Q: What is the target?

A: A Methanobacterium protein annotated as containing a clathrin/coatomer adaptor adaptin-like N-terminal domain. The sequence may cover just one domain.

Q: Here is the target: METYSSTPIDQMKLDKDLNGLVKVLQQSDEFLKKEAVRAMGQVGTPACIKYLEKALKDEYPSVRAVALQSIGTLGSHDENTIPEDRIKENIVNLLHDKNWTVRYAAVESLSLLYGEESLDDITPFLLDENPHVKEAVFQAMDNFRKEK

And the starting design, a 79-residue minibinder: MSKLEKLKEFLKKVPPEETLQILIAIGYAFGLPEEVIKEAKEHKDDPEKLIELIKKYLDNFPEPFREMVEEILEEMEEQ

The two are predicted to dock like this:
């Protein structure tokens, strides 16, 4: 693509400027943190994993949700294997987050990273109080079925 | 506690009708025919019919899920 983004975060993403993205994550409001975390997932290098893991504990539910989405995307590529049981445990804990968008993102992330091995963890959330979380679990099951 | 044991403990706390729908959803993930899912929806308030349906298609559940399903159904029938 010959068109360049005019925003600083978009440029950091294009340049794979992880140090710049880390500074945004450390110094910025909720919106900019989300955009930096999203950009880290799109850069897609293993160096991003530790910062995404820290973002799972961010004070803002929206940042935690985007971190989950970014980890799911990053780790689903063969070259970016998510090697640590600690990260899985962190995602499983977020299935119990008070905010439904975080729970939704946790279901998606686990299903992307672990496939059918996530069934034991996500199946109880077919009974989640939020209909979007329920639908996310059913969608994961539908995807597992179709991947056979 | 294993992940399968955790799921089993969760399902023991859930009302039987919801447990049966969850077991059918697990079967769906493993390839249970869509007509079975449709039939389950038609009988969502009929636990005896849902139990019959799951028993009919038990062979579609791979181990160790099949054993779990069998244990849950046996406990429901003992009450």

What is the site like?

A: It is mostly helical, with nonpolar target residues such as L119, L127 and M141 among charged ones such as D120, D142 and R145. All structures and binding changes here are computational predictions, not observations.

Q: The starting design has no reliable pose, so no contacts can be assigned. What does K3->R + Y28->W do to this binder?

A: Predicted affinity rises, and this becomes the baseline. R3, in helix 1, forms salt bridges with target E89 and D121. W28, in helix 2, lies against target M141, D142 and R145, with a hydrogen bond to D142 and a backbone one to R145. Arginine's broad charged group and tryptophan's larger ring could both help.

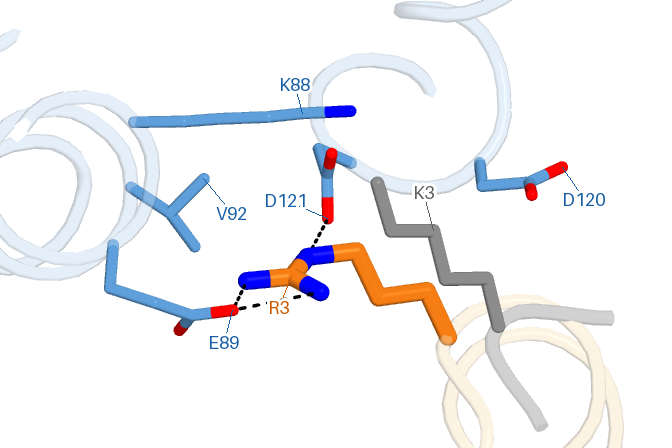
K3->R beside target K88, E89, V92, D120 and D121, with the old side chain gray, the new one orange and target residues blue. Only one of the repeated predictions is pictured each time, with dashes for its possible hydrogen bonds; the text counts only contacts that most of the models share.

Q: W28 holds those contacts, and A29 touches target M141. What about W28->E + A29->I?

A: The mutant badly underperforms in silico, with no dependable pose. Glutamate removes the ring and brings negative charge near target D142, a plausible cause, though isoleucine may contribute.

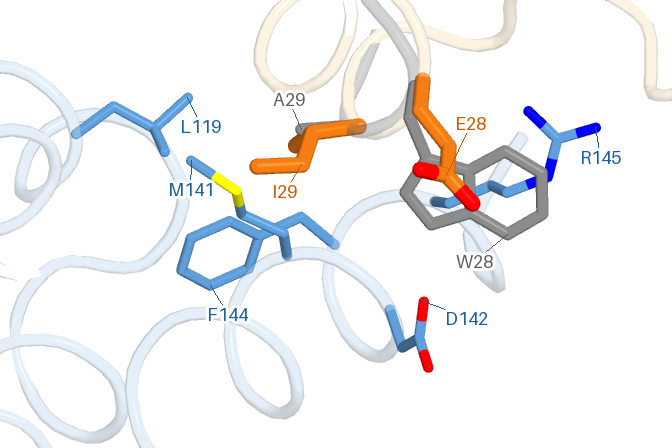
W28->E + A29->I overlaid on the earlier pose, near target M141, D142 and R145.

Q: R3 pairs with target E89 and D121, and loop residue L32 makes a backbone hydrogen bond to target R145. And R3->K + L32->A?

A: It is inferior by the score, and the pose becomes uncertain. Lysine may bridge the acids less well, or alanine may support the loop less well.

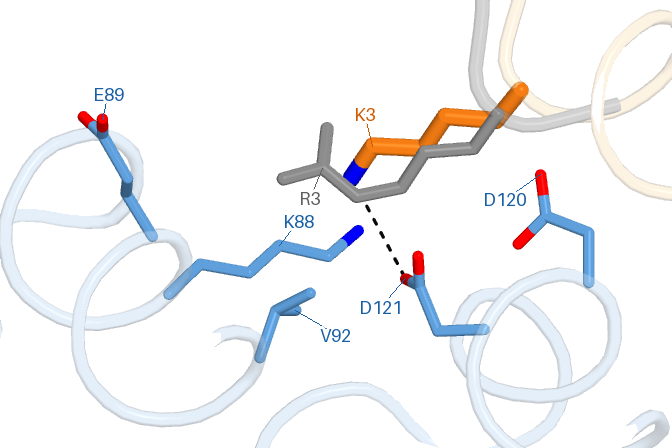
R3->K near target E89, D120 and D121.

Q: A29 touches target M141, while N60, in helix 4, has no lasting contact. How does A29->V + N60->Y fare?

A: It outperforms the baseline in silico and replaces it. V29 reaches target L119 as well as M141, and binder F30 gains target K148, although W28 stops packing against M141 and D142. Y60 stays off the target. Valine probably fills a small nonpolar space, but its effect is not isolated.

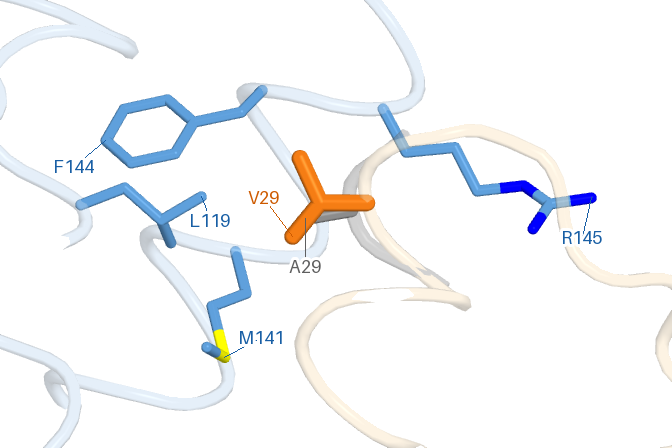
A29->V among target L119, M141, F144 and R145.

Q: A25, in helix 2, rests on target M141, and L32 bonds to target R145. What follows from A25->Q + L32->E?

A: Predicted affinity falls sharply, and no convincing pose remains. Both mutations make nonpolar positions polar, which may disturb the interface or the binder's own packing.

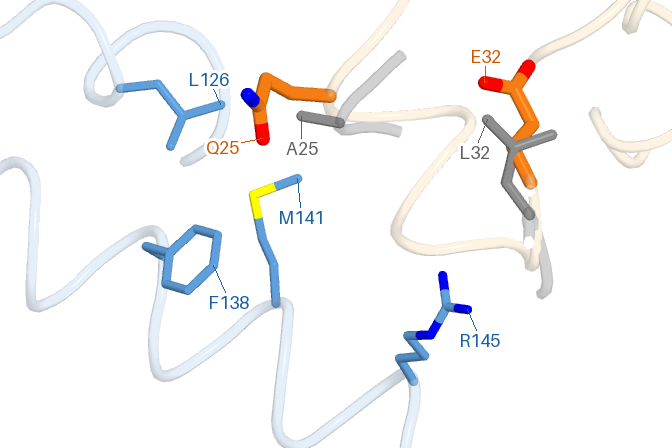
A25->Q + L32->E with target L126, F138, M141 and R145.

Q: T19, in helix 2, has no consistent target contact. What about T19->A?

A: This mutant is superior by the score and is carried forward. A19 makes no contact either, and binder L7 and I26 lose target T123. The contacts don't explain the gain, though alanine generally favors a helix more than threonine does.

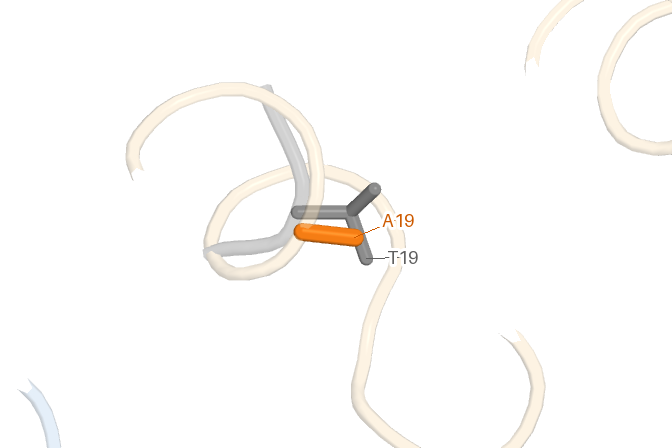
T19->A, with no target residue close enough to draw.

Q: In helix 2, E18 touches target L127, and V29 touches target L119 and M141. What does E18->D + V29->I do?

A: Predicted affinity drops steeply. Both new residues keep the same partners, so the contacts leave the cause open. Isoleucine might crowd the space, or aspartate might weaken the helix.

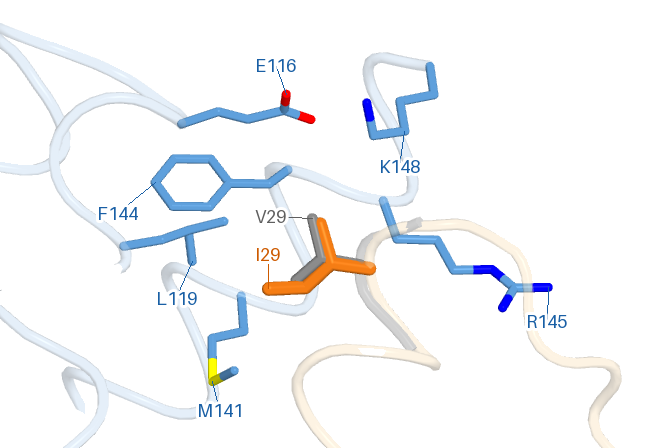
V29->I near target L119, M141 and F144.

Q: F10, in helix 1, lies against target P124 and L127. And F10->G?

A: It is far inferior by the score, and the pose is no longer credible. Glycine removes the ring covering this nonpolar patch and probably loosens the helix too.

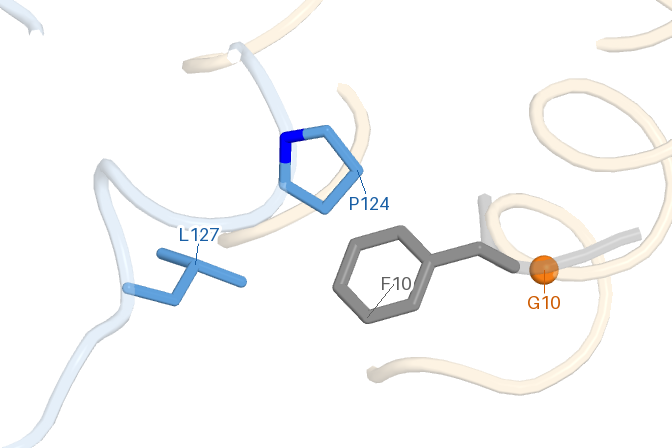
F10->G overlaid on the earlier pose, beside target P124 and L127.

Q: F30, in helix 2, contacts target E116, L119 and K148. How does F30->L fare?

A: It underperforms in silico by a wide margin. L30 only grazes K148. Being nonpolar is apparently not enough, and the ring's reach and flat face seem necessary.

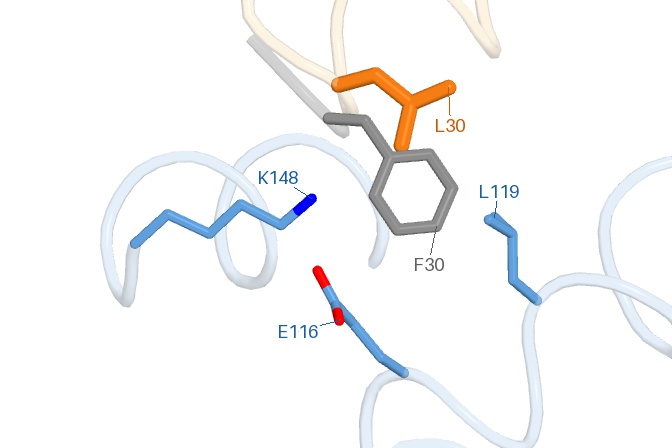
F30->L with target E116, L119 and K148.

Q: V29 meets target L119 and M141, and F30 meets target E116, L119 and K148. What about V29->Y + F30->K?

A: Predicted affinity falls a long way, with no trustworthy pose. Tyrosine may be too bulky at 29, while lysine removes the ring at 30 and brings like charge toward K148.

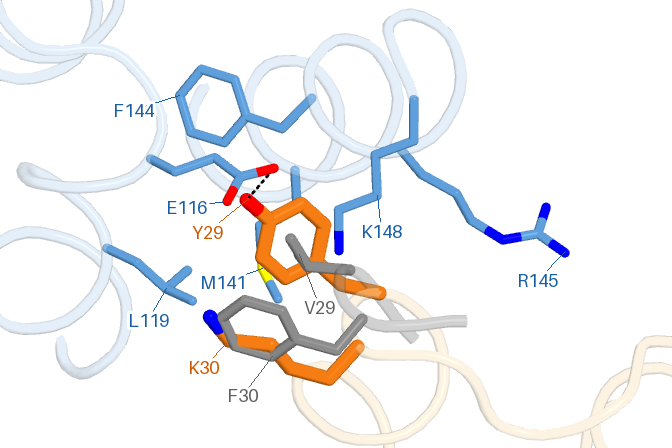
V29->Y + F30->K near target E116, L119, M141 and K148.

Q: W28 now lies against target R145 and makes a backbone hydrogen bond to it. What does W28->E do alone?

A: The mutant is greatly inferior by the score. E28 has no stable contact, and the binder shifts. Its K6 picks up target D120 and D121, while F10 and E18 leave target L127 and V29 leaves target L119. The ring seems to anchor the pose, and an acid may be repelled by target D142.

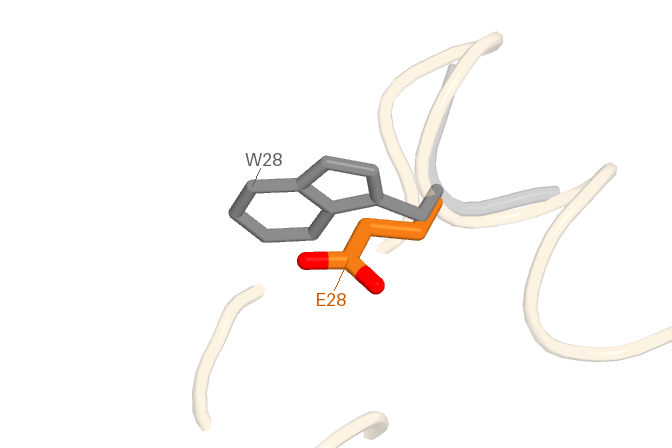
W28->E with the old binder overlaid on the new pose and no target residue close enough to draw.

Q: I22, in helix 2, touches target L127, and L32 bonds to target R145. And I22->L + L32->A?

A: It heavily underperforms in silico and lacks a reliable pose. Leucine's different branching may fit poorly. L32->A also features in an earlier loss, but never appears alone.

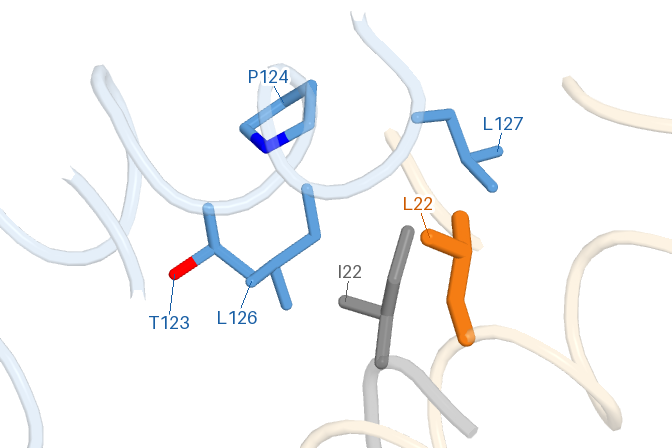
I22->L near target T123, P124, L126 and L127.

Q: F65, in helix 5, rests against target L119. What follows from F65->R?

A: Predicted affinity rises, making this the baseline. R65 forms a salt bridge with target D120. Elsewhere, R3 regains its salt bridge to target E89, W28 regains its hydrogen bond to target D142, and I22 adds target L126. Charge pairing seems to suit this acidic edge better than a ring.

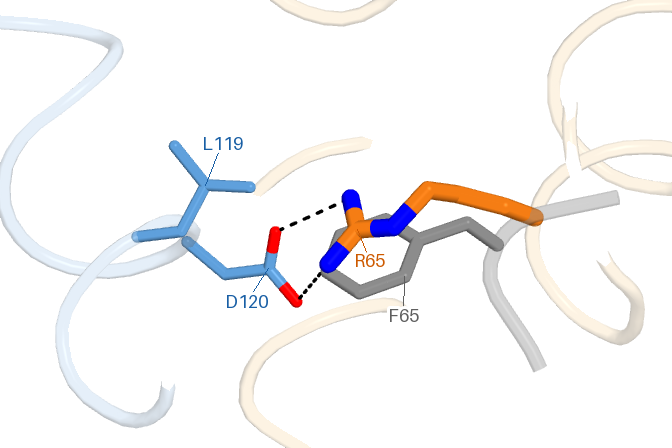
F65->R beside target L119 and D120.

Q: K41, in helix 3, and K44, in a loop, have no lasting target contacts. What about K41->R + K44->A?

A: Predicted affinity is essentially unchanged, so the baseline stays. Neither replacement engages the target, which probably explains the tolerance.

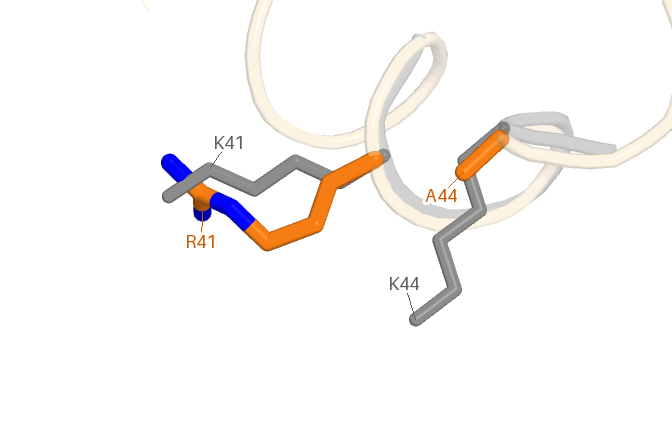
K41->R + K44->A, with no target residue close enough to draw.

Q: M76, in helix 5, also lacks a consistent contact. And M76->I?

A: It is about level by the score and is not kept. I76 stays off the target, while binder L7 gains target T123 and I22 loses target L126, perhaps an even trade.

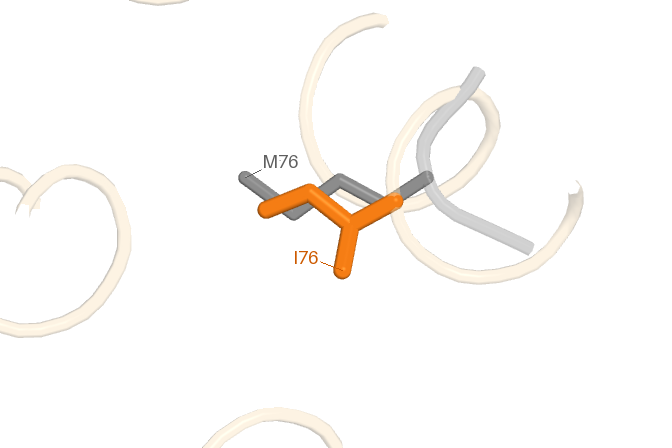
M76->I, with no target residue close enough to draw.

Q: A25 touches target M141, and E67, in helix 5, has no steady partner. How does A25->L + E67->S fare?

A: It roughly matches the baseline in silico and is not adopted. L25 meets target L126 instead, and S67 makes no contact. W28 gains packing on target F138 and M141, and L7 on target T123, but the W28 hydrogen bond to D142 and the R3 salt bridge to E89 go. Added packing may offset the lost polar contacts.

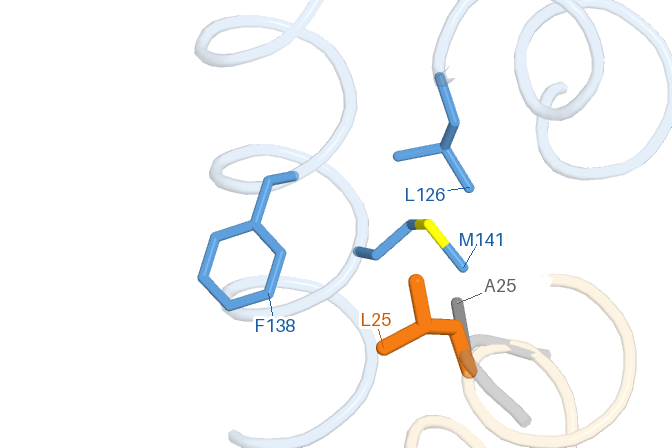
A25->L with target L126, F138 and M141.

Q: L7, in helix 1, touches target D120 and P124, and W28 engages target D142 and R145. What does L7->M + W28->Y do?

A: Predicted affinity hardly moves, and the baseline stands. M7 adds target T123, and Y28 keeps both hydrogen bonds while packing against D142 and R145. Either ring appears workable here, so the early gain may owe more to R3, though that is not isolated.

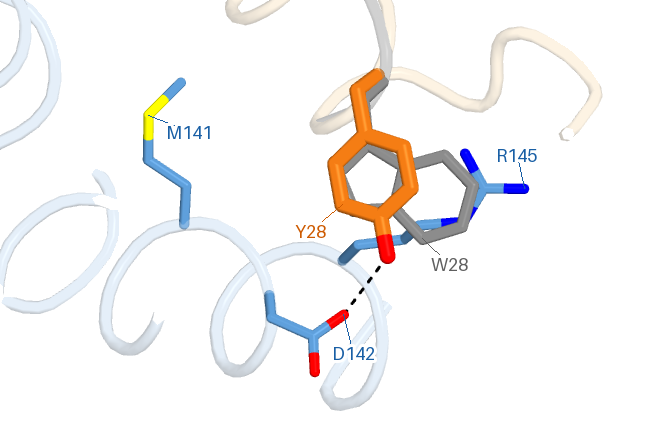
W28->Y with target M141, D142 and R145.

Q: F10 covers target P124 and L127, and V29 contacts target L119 and M141. What about F10->V + V29->W?

A: The mutant is much inferior by the score, with no dependable pose. Valine probably covers too little at 10, and tryptophan may overfill the space at 29.

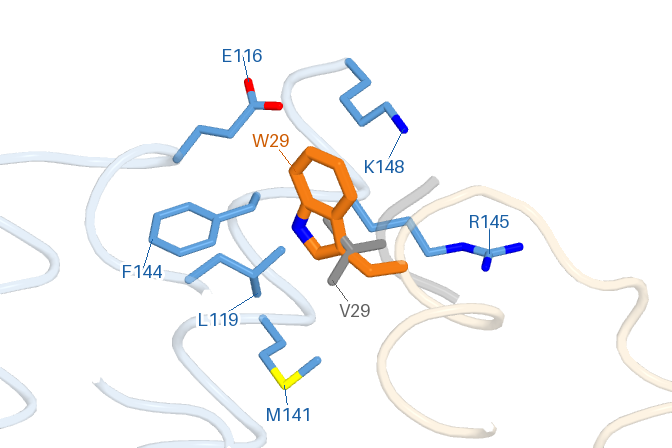
V29->W near target L119, M141, F144 and R145.

Q: Which design is best overall?

A: The one carrying K3->R + T19->A + Y28->W + A29->V + N60->Y + F65->R. It far outperforms the start in silico and has a confidently predicted interface.

Its sequence is: MSRLEKLKEFLKKVPPEEALQILIAIGWVFGLPEEVIKEAKEHKDDPEKLIELIKKYLDYFPEPRREMVEEILEEMEEQ

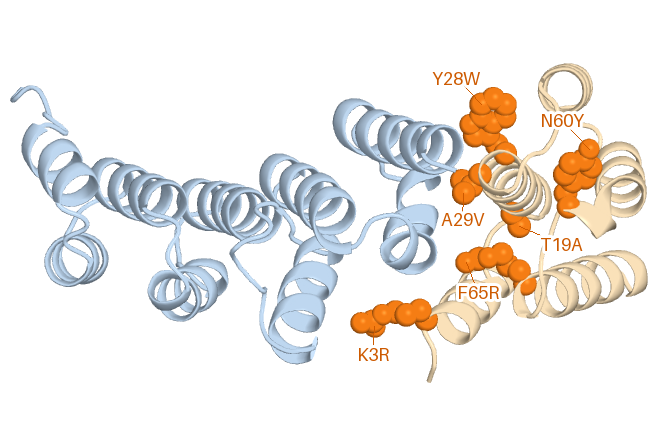
The final complex, with the target pale blue, the binder pale orange and side chains that differ from the start as orange spheres.

Q: What does this target want from a binder?

A: The predictions favor a nonpolar face on helices 1 and 2. Binder F10, V14 and I22 cover target L127, V29 fits against target L119 and M141, and F30 spans target E116, L119 and K148. Position 28 suits an aromatic ring that can hydrogen-bond to target D142 and lie against R145. Arginines at 3 and 65 pair with the target's acidic edge of E89, D120 and D121. Positions 7 and 25 appear to accept other nonpolar side chains.

The predictions argue against losing the rings at 10 and 30 or placing an acid at 28. On evidence from paired mutations only, they also discourage going larger than valine at 29 or replacing the leucine at 32.